# Reshaping a minibinder against tail completion protein gp17

The target is tail completion protein gp17 from Bacillaceae, possibly a single domain of it: MTKMINIRKDIAAFLKSKHPDVNDKPRVWAEEAPSDAVYPYIVYDFTNSIDNGIMENFVLELDFWDNQTDTTALETLCGTVDEDLHRRTVMITSSLSATFYRENRRQIRDPDKRLRRRQYVYQVRVHGE

The starting design is a 76-residue minibinder: NMVILPDPGPILDELARRYRLSKADMRTVVQFLGGYARDPSRAAMARKERELGRRSSPRARAAIRRLRRHLERLQQ

This is the structural model for those sequences.
Amino acid sequence: MTKMINIRKDIAAFLKSKHPDVNDKPRVWAEEAPSDAVYPYIVYDFTNSIDNGIMENFVLELDFWDNQTDTTALETLCGTVDEDLHRRTVMITSSLSATFYRENRRQIRDPDKRLRRRQYVYQVRVHGE
Amino acid sequence: NMVILPDPGPILDELARRYRLSKADMRTVVQFLGGYARDPSRAAMARKERELGRRSSPRARAAIRRLRRHLERLQQ
């Protein structure tokens, strides 16, 4: 099993632990969410990586979406996830570690004025096998 | 199931640079860290360091000693 498969599985499980399904409907999605996704939801996407043989650096984008005027729940969800990722090293397997650094967080305006979107971007530095 | 470590910071990158670790060296250091994640006691760290050290380069051994001291300081 490749590093990326293991990292993707662990990130998905982590996000689902923070944001469980509601009525058996997922609220965490890889790459994109369906048009009928239950709000609030998280989309995660790993982009390109650079591998120097000792460390592989990935970019993880997390998008948090909600449709409420009051953004308290959305901001709380962001914070709950971020406090366990930013500057944290996690063991992906017994011989594979990932360290997360929040590079950026921003509010992204959507053409649909009812939608609220927050994007967190992490550098993910992976060591081991 | 990610195991989140209390405060490792960017130590692994520092170790790689400071000790000029090869890929094999880094795998050994990460294995030590994995052992710590499962059992953070000082006795378990000592056993794991000895176990890994028998088959490690001098650079990997030095890096593990440095990492172990860092983790012990976090435990006070």

The site consists mainly of target strands and their neighbouring loops. The binder's N-terminal segment lies alongside one strand, with Val3 and Leu5 making backbone hydrogen bonds to target Met91 and Thr89. Binder helix 1 sets Leu12 against target His127, while Asp13 hydrogen-bonds to that histidine and forms a salt bridge with target Arg125. Helix 2 runs across target Ile54, Glu129, Ser95 and Met91.

Every structure and outcome here is computed, and none has been tested at the bench. Each mutant is compared with the working design, the best one up to that point.

## V30P

Relative to the starting design, V30P gives a far poorer predicted binder. Val30, in binder helix 2, nestles against target Ser95, Leu96, His127 and Gly128, whereas the proline mutant cannot be placed reliably on the target. Proline has no amide hydrogen, so it probably distorts the helix at this contact. Valine stays.

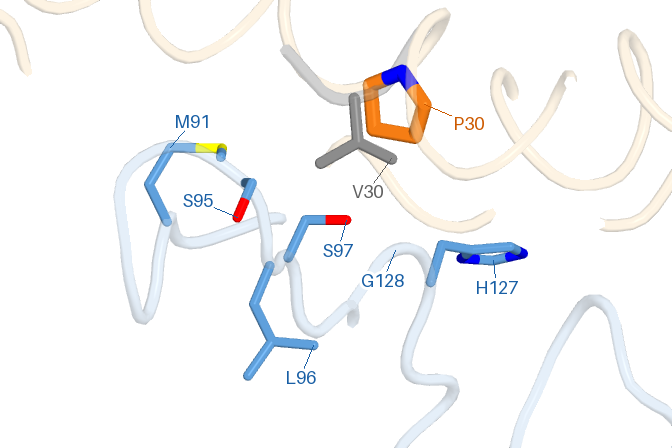
V30P is laid onto the earlier pose near target Ser95, Leu96, His127 and Gly128, with the old side chain gray, the new one orange and target residues blue. Dashes in these pictures mark polar contacts in a single prediction; the description keeps to bonds found in a majority of the models.

## V30N

The binder bearing V30N falls far short of the working design in the predictions. Again no dependable binding mode emerges. Asparagine is close to valine in size but polar, which suggests that this patch needs a nonpolar side chain as well as an intact helix.

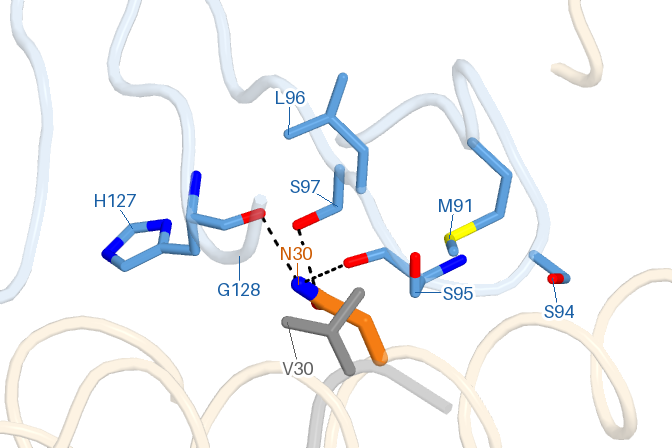
V30N is shown beside target Ser95, Leu96, His127 and Gly128.

## L33E

Once L33E is made, the binder is expected to grip far more loosely. Leu33, a turn further along helix 2, rests on target Met91, and with glutamate the binder's placement becomes uncertain. Burying a carboxylate against methionine is probably too costly, and leucine is retained.

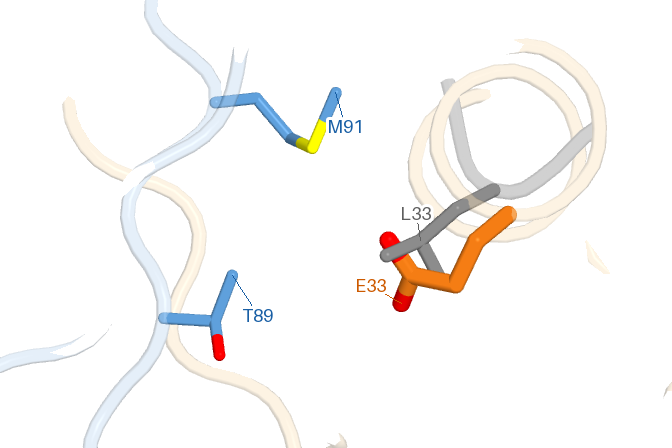
L33E is shown with target Thr89 and Met91.

## N1D + G34A

With N1D + G34A, predicted binding is essentially unaffected. The binder's first residue loses its backbone hydrogen bond to target Asp10. In helix 2, Ala34 settles against target Ser94, which glycine only grazed, and Gln31 meets target Ser95. Some packing by binder Met2, Ile4 and Asp13 disappears. Gains and losses may cancel, and neither replacement is kept.

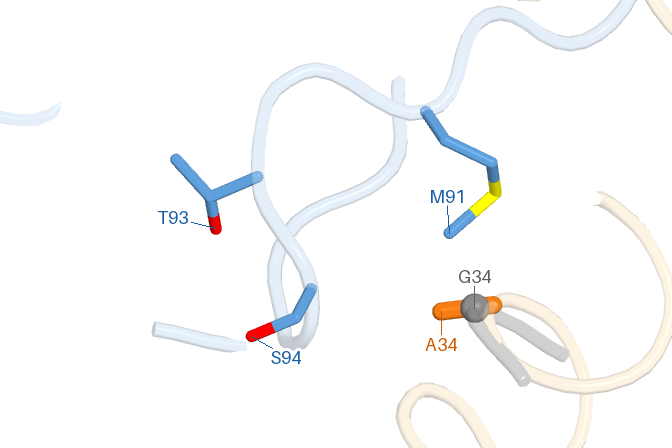
G34A is shown near target Met91, Thr93 and Ser94.

## A16E + R27L

Compared with the working design, A16E + R27L makes a better predicted binder. In helix 1, Ala16 only brushes target Ile54, and Glu16 does little more, skimming Ile54 and His127. In helix 2, Leu27 keeps arginine's contact with target Glu129 and adds Gly128. That packing could explain the gain, although this mutant cannot separate the replacements. Both are carried forward.

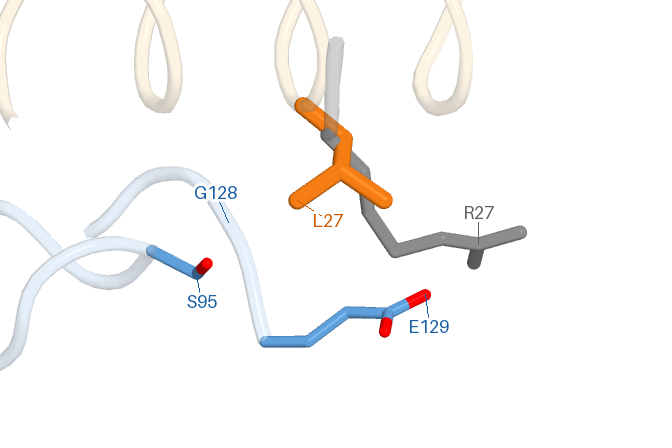
R27L is shown beside target Ser95, Gly128 and Glu129.

## E16A

The binder bearing E16A is predicted to outperform the working design, and takes its place. The restored alanine scarcely reaches target Ile54, so contacts do not explain the improvement. Because R27L is now the only difference from the start, however, the earlier gain can be credited to leucine, with Glu16 holding it back.

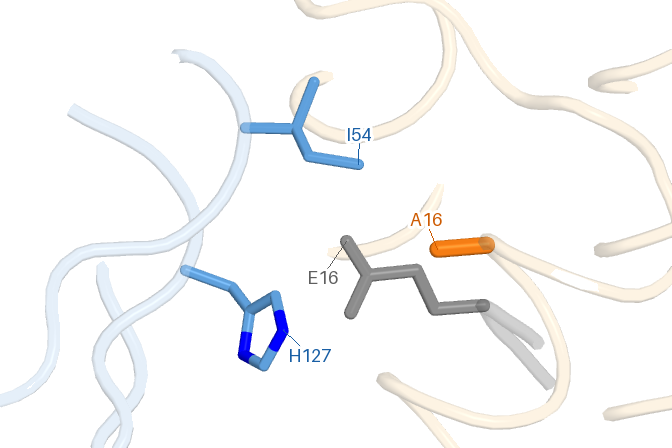
E16A is shown with target Ile54 and His127.

## L12Q

After L12Q, the modelled grip is looser. Glutamine keeps leucine's contact with target His127 and adds hydrogen bonds to target Ser97 and Thr99, while binder Met26 gains packing against target Ile54. The new bonds may not repay the cost of stripping water from an amide, so a busier interface need not be a better one. Leucine stays.

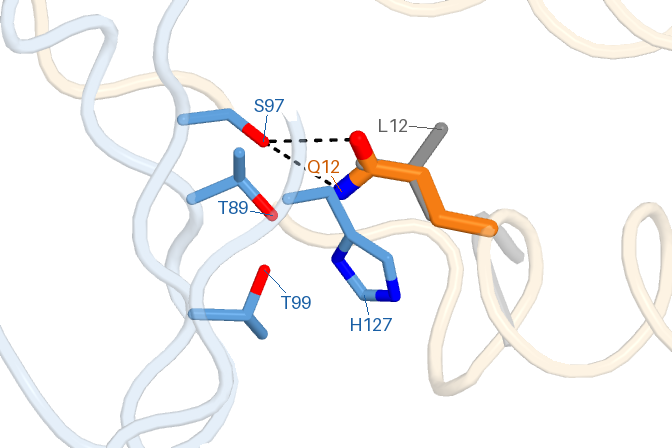
L12Q is shown among target Thr89, Ser97, Thr99 and His127.

## L12S

With L12S, predicted binding suffers badly, and no convincing pose remains. Serine is polar, like glutamine, but probably also too short to cover target His127 as leucine does. Together, these mutants suggest that both bulk and hydrophobicity matter at binder position 12.

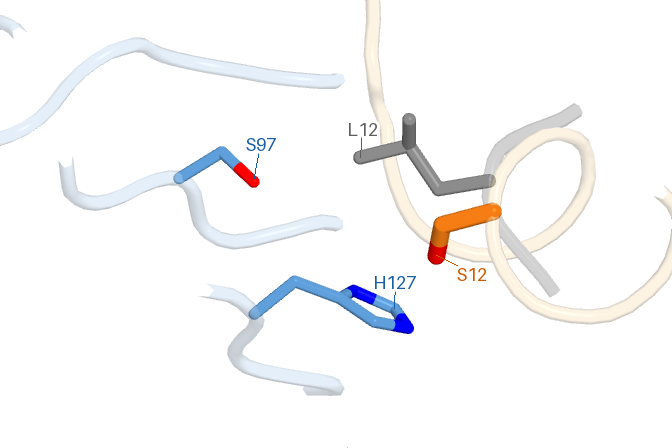
L12S is laid onto the earlier pose beside target Ser97 and His127.

## D13I

Relative to the working design, D13I gives a much poorer predicted binder. Isoleucine still touches target Arg125 but forfeits the salt bridge and the hydrogen bond to target His127. Binder Leu12 also loses target His127, Val30 loses target Gly128, and Gly9 switches its backbone hydrogen bond from target Tyr101 to Thr89. In this background aspartate may help position helix 1, and a β-branched residue may also suit the helix poorly.

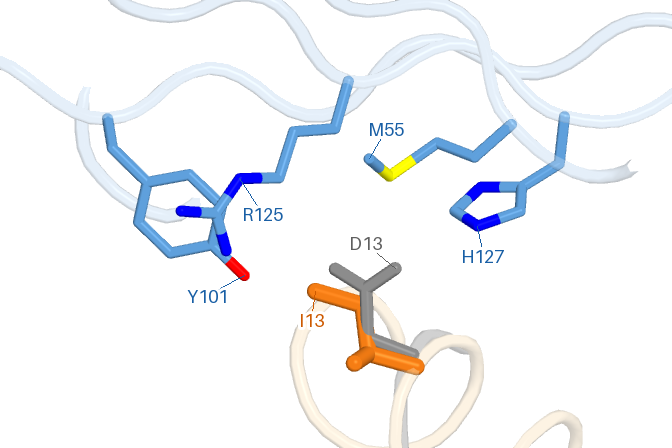
D13I is shown with target Met55, Tyr101, Arg125 and His127.

## D13E + L27R

The binder bearing D13E + L27R greatly underperforms in the predictions. It has no reliable pose, so the fate of the contacts with target Arg125, His127, Gly128 and Glu129 is unknown. Restoring Arg27 undoes an earlier gain, but the starting design docks with that arginine, so suspicion also falls on Glu13. Its extra methylene may misplace the charge. The pair is dropped.

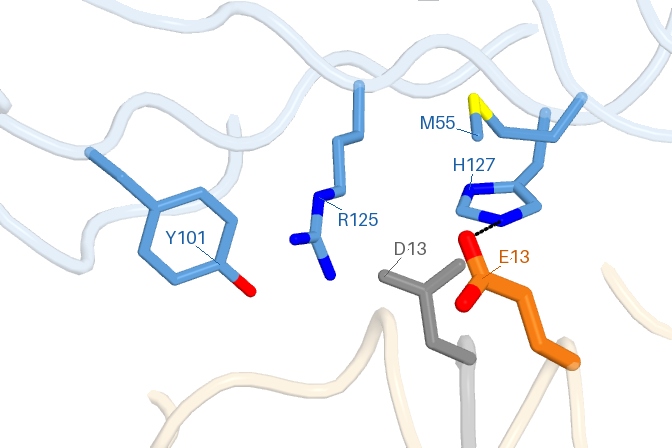
D13E is shown near target Met55, Tyr101, Arg125 and His127.

## P8L

Once P8L is made, the binder is predicted to grip far more tightly. Pro8, at the start of helix 1, hardly reaches target Arg87 and Thr89, whereas Leu8 lies against Thr89 and hydrogen-bonds to it through the backbone. Binder Pro6 and Asp7 also gain main-chain bonds to target Thr89 and Arg87, respectively. In exchange, binder Met2 and Asp13 lose some packing, and Gly9 loses its bond to target Tyr101.

Removing the proline ring frees an amide hydrogen and relaxes the backbone, which plausibly lets the strand pairing extend. This becomes the working design.

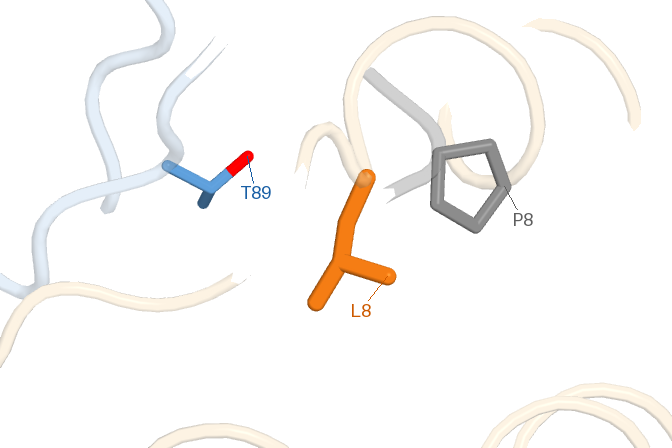
P8L is shown beside target Thr89, with the old binder laid onto the new pose.

## D13Y

With D13Y, computed binding is about unchanged. Tyrosine gives up aspartate's bonds to target Arg125 and His127 and finds no lasting partner. The contrast with D13I may mean that the extended strand pairing makes those bonds dispensable, although side chain and background both differ. Asp13 stays.

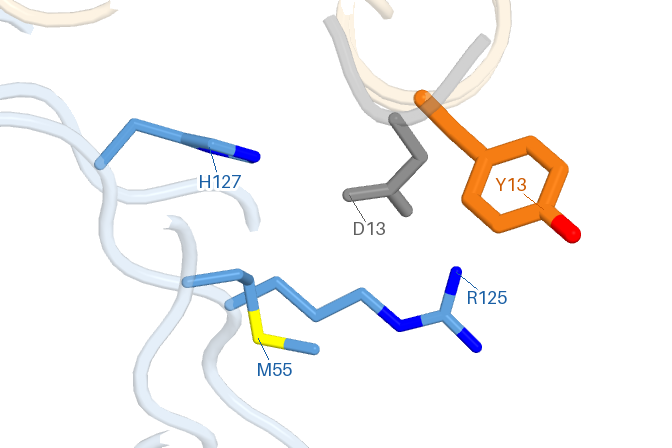
D13Y is shown with target Met55, Arg125 and His127.

## I4S + D7W

Against the working design, I4S + D7W yields a far poorer predicted binder. In the binder's strand, Ile4 leans on target Asp84 and Arg88, while serine makes only glancing contact. In the following loop, Trp7 keeps the backbone bond and packing with target Arg87 and touches target Thr99 and Tyr101. It loses aspartate's salt bridge to Arg87 and hydrogen bond to Tyr101, however. A new backbone bond from binder Gly9 to target Thr99 does not compensate, and either replacement could be responsible.

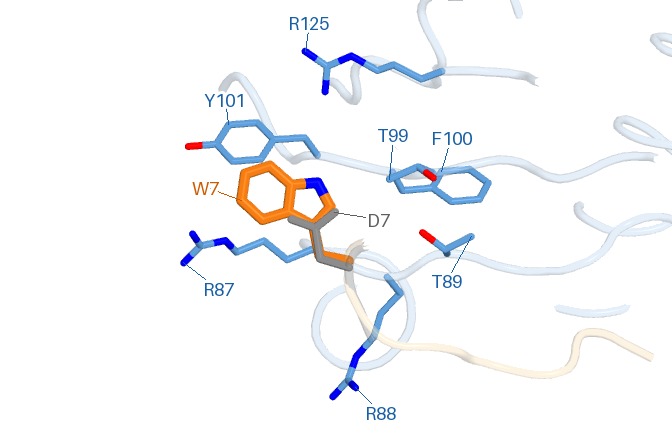
D7W is shown among target Arg87, Thr89, Thr99 and Tyr101.

## G9D

The binder bearing G9D is predicted to perform like the working design. Gly9, in helix 1, only skims the surface, whereas aspartate reaches target Thr99 and Tyr101 and forms a salt bridge with target Arg125. The cost of desolvating the charge may offset these gains, and glycine stays.

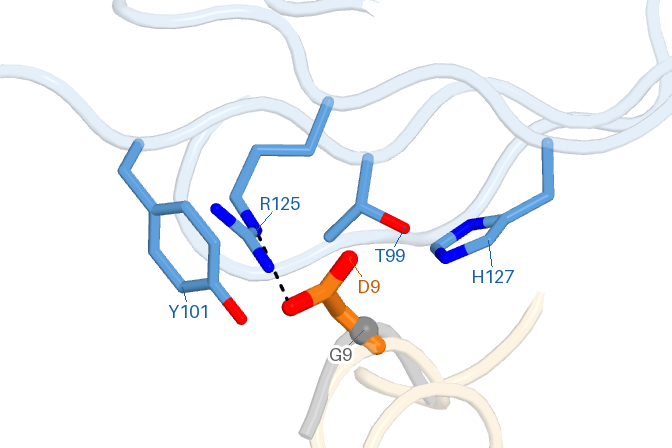
G9D is shown beside target Thr99, Tyr101, Arg125 and His127.

## L8M

After L8M, the expected grip is about as tight as before. Methionine preserves leucine's packing and backbone bond with target Thr89, although binder Pro6 loses its main-chain pairing with that residue. Another helix-friendly, nonpolar side chain seems to serve as well, and leucine is retained.

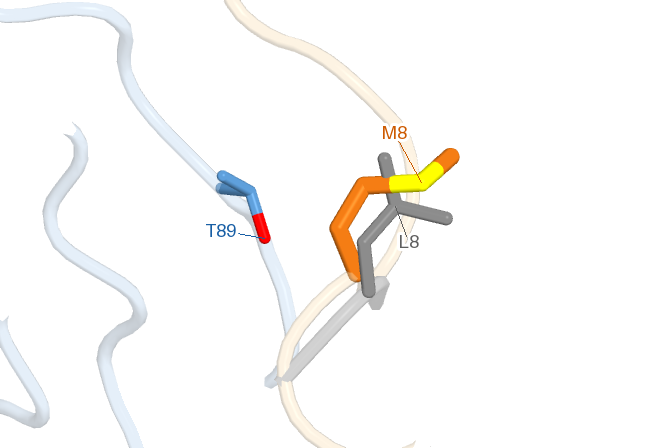
L8M is shown against target Thr89.

## D13L

With D13L, predicted binding holds roughly steady. Leucine trades the polar bonds to target Arg125 and His127 for contact with target Met55. As with tyrosine, this suggests that the charge is optional once binder Leu8 is present. The working design is unchanged.

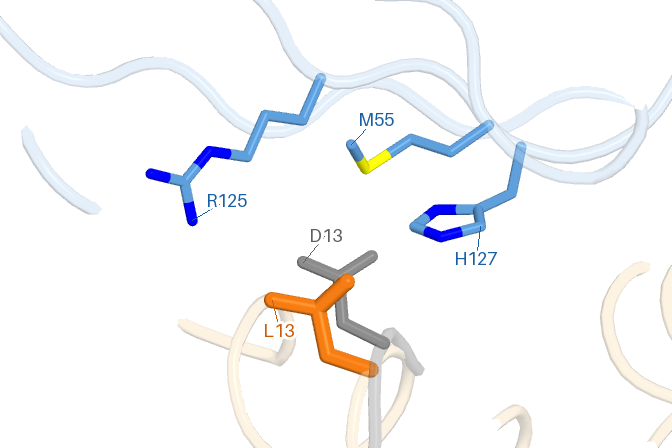
D13L is shown near target Met55, Arg125 and His127.

## L8V

Relative to the working design, L8V makes a poorer predicted binder. Valine keeps the packing and backbone bond with target Thr89, while binder Pro6 loses its main-chain pairing there. Methionine loses that pairing without penalty, so contacts do not explain the difference. Valine's shorter, β-branched side chain may fit the start of the helix less well.

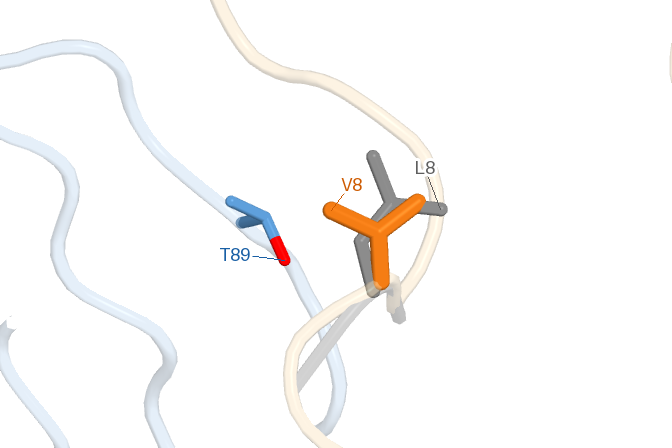
L8V is shown against target Thr89.

## What gp17 wants from a binder

The best design carries P8L + R27L and is predicted, with a confidently modelled interface, to bind far better than the start: NMVILPDLGPILDELARRYRLSKADMLTVVQFLGGYARDPSRAAMARKERELGRRSSPRARAAIRRLRRHLERLQQ

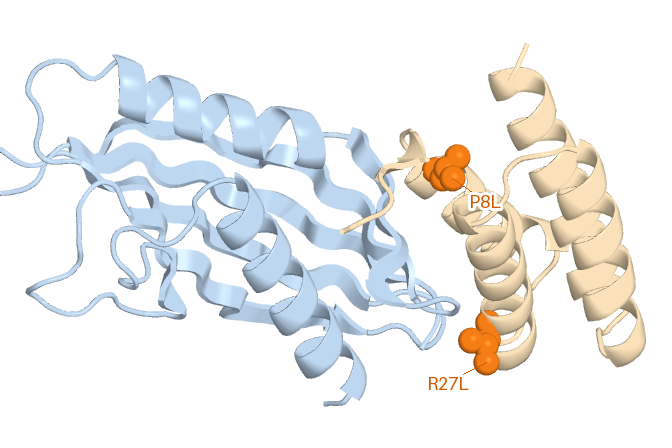
The whole final complex is shown with the target pale blue, the binder pale orange and the side chains that differ from the start as orange spheres.

The predictions favor a binder whose backbone pairs with the target strand around Arg87 and Thr89, helped by leucine or methionine at binder position 8 rather than valine or proline. They also favor keeping binder Ile4 and Asp7, although these are tested only together.

On the helices, the preferred contacts are nonpolar: binder Leu12 on target His127, Leu27 on target Gly128, Val30 by target Leu96 and His127, and Leu33 on target Met91. Polar replacements at 12, 30 and 33 are best avoided, as is proline at 30, and alanine is preferable to glutamate at 16.

Aspartate is the safest choice at binder position 13, though tyrosine and leucine are tolerated alongside Leu8. Added polar bonds from positions 9 and 12 bring no predicted gain, so backbone pairing and well-fitted hydrophobic side chains look like the better route on this surface.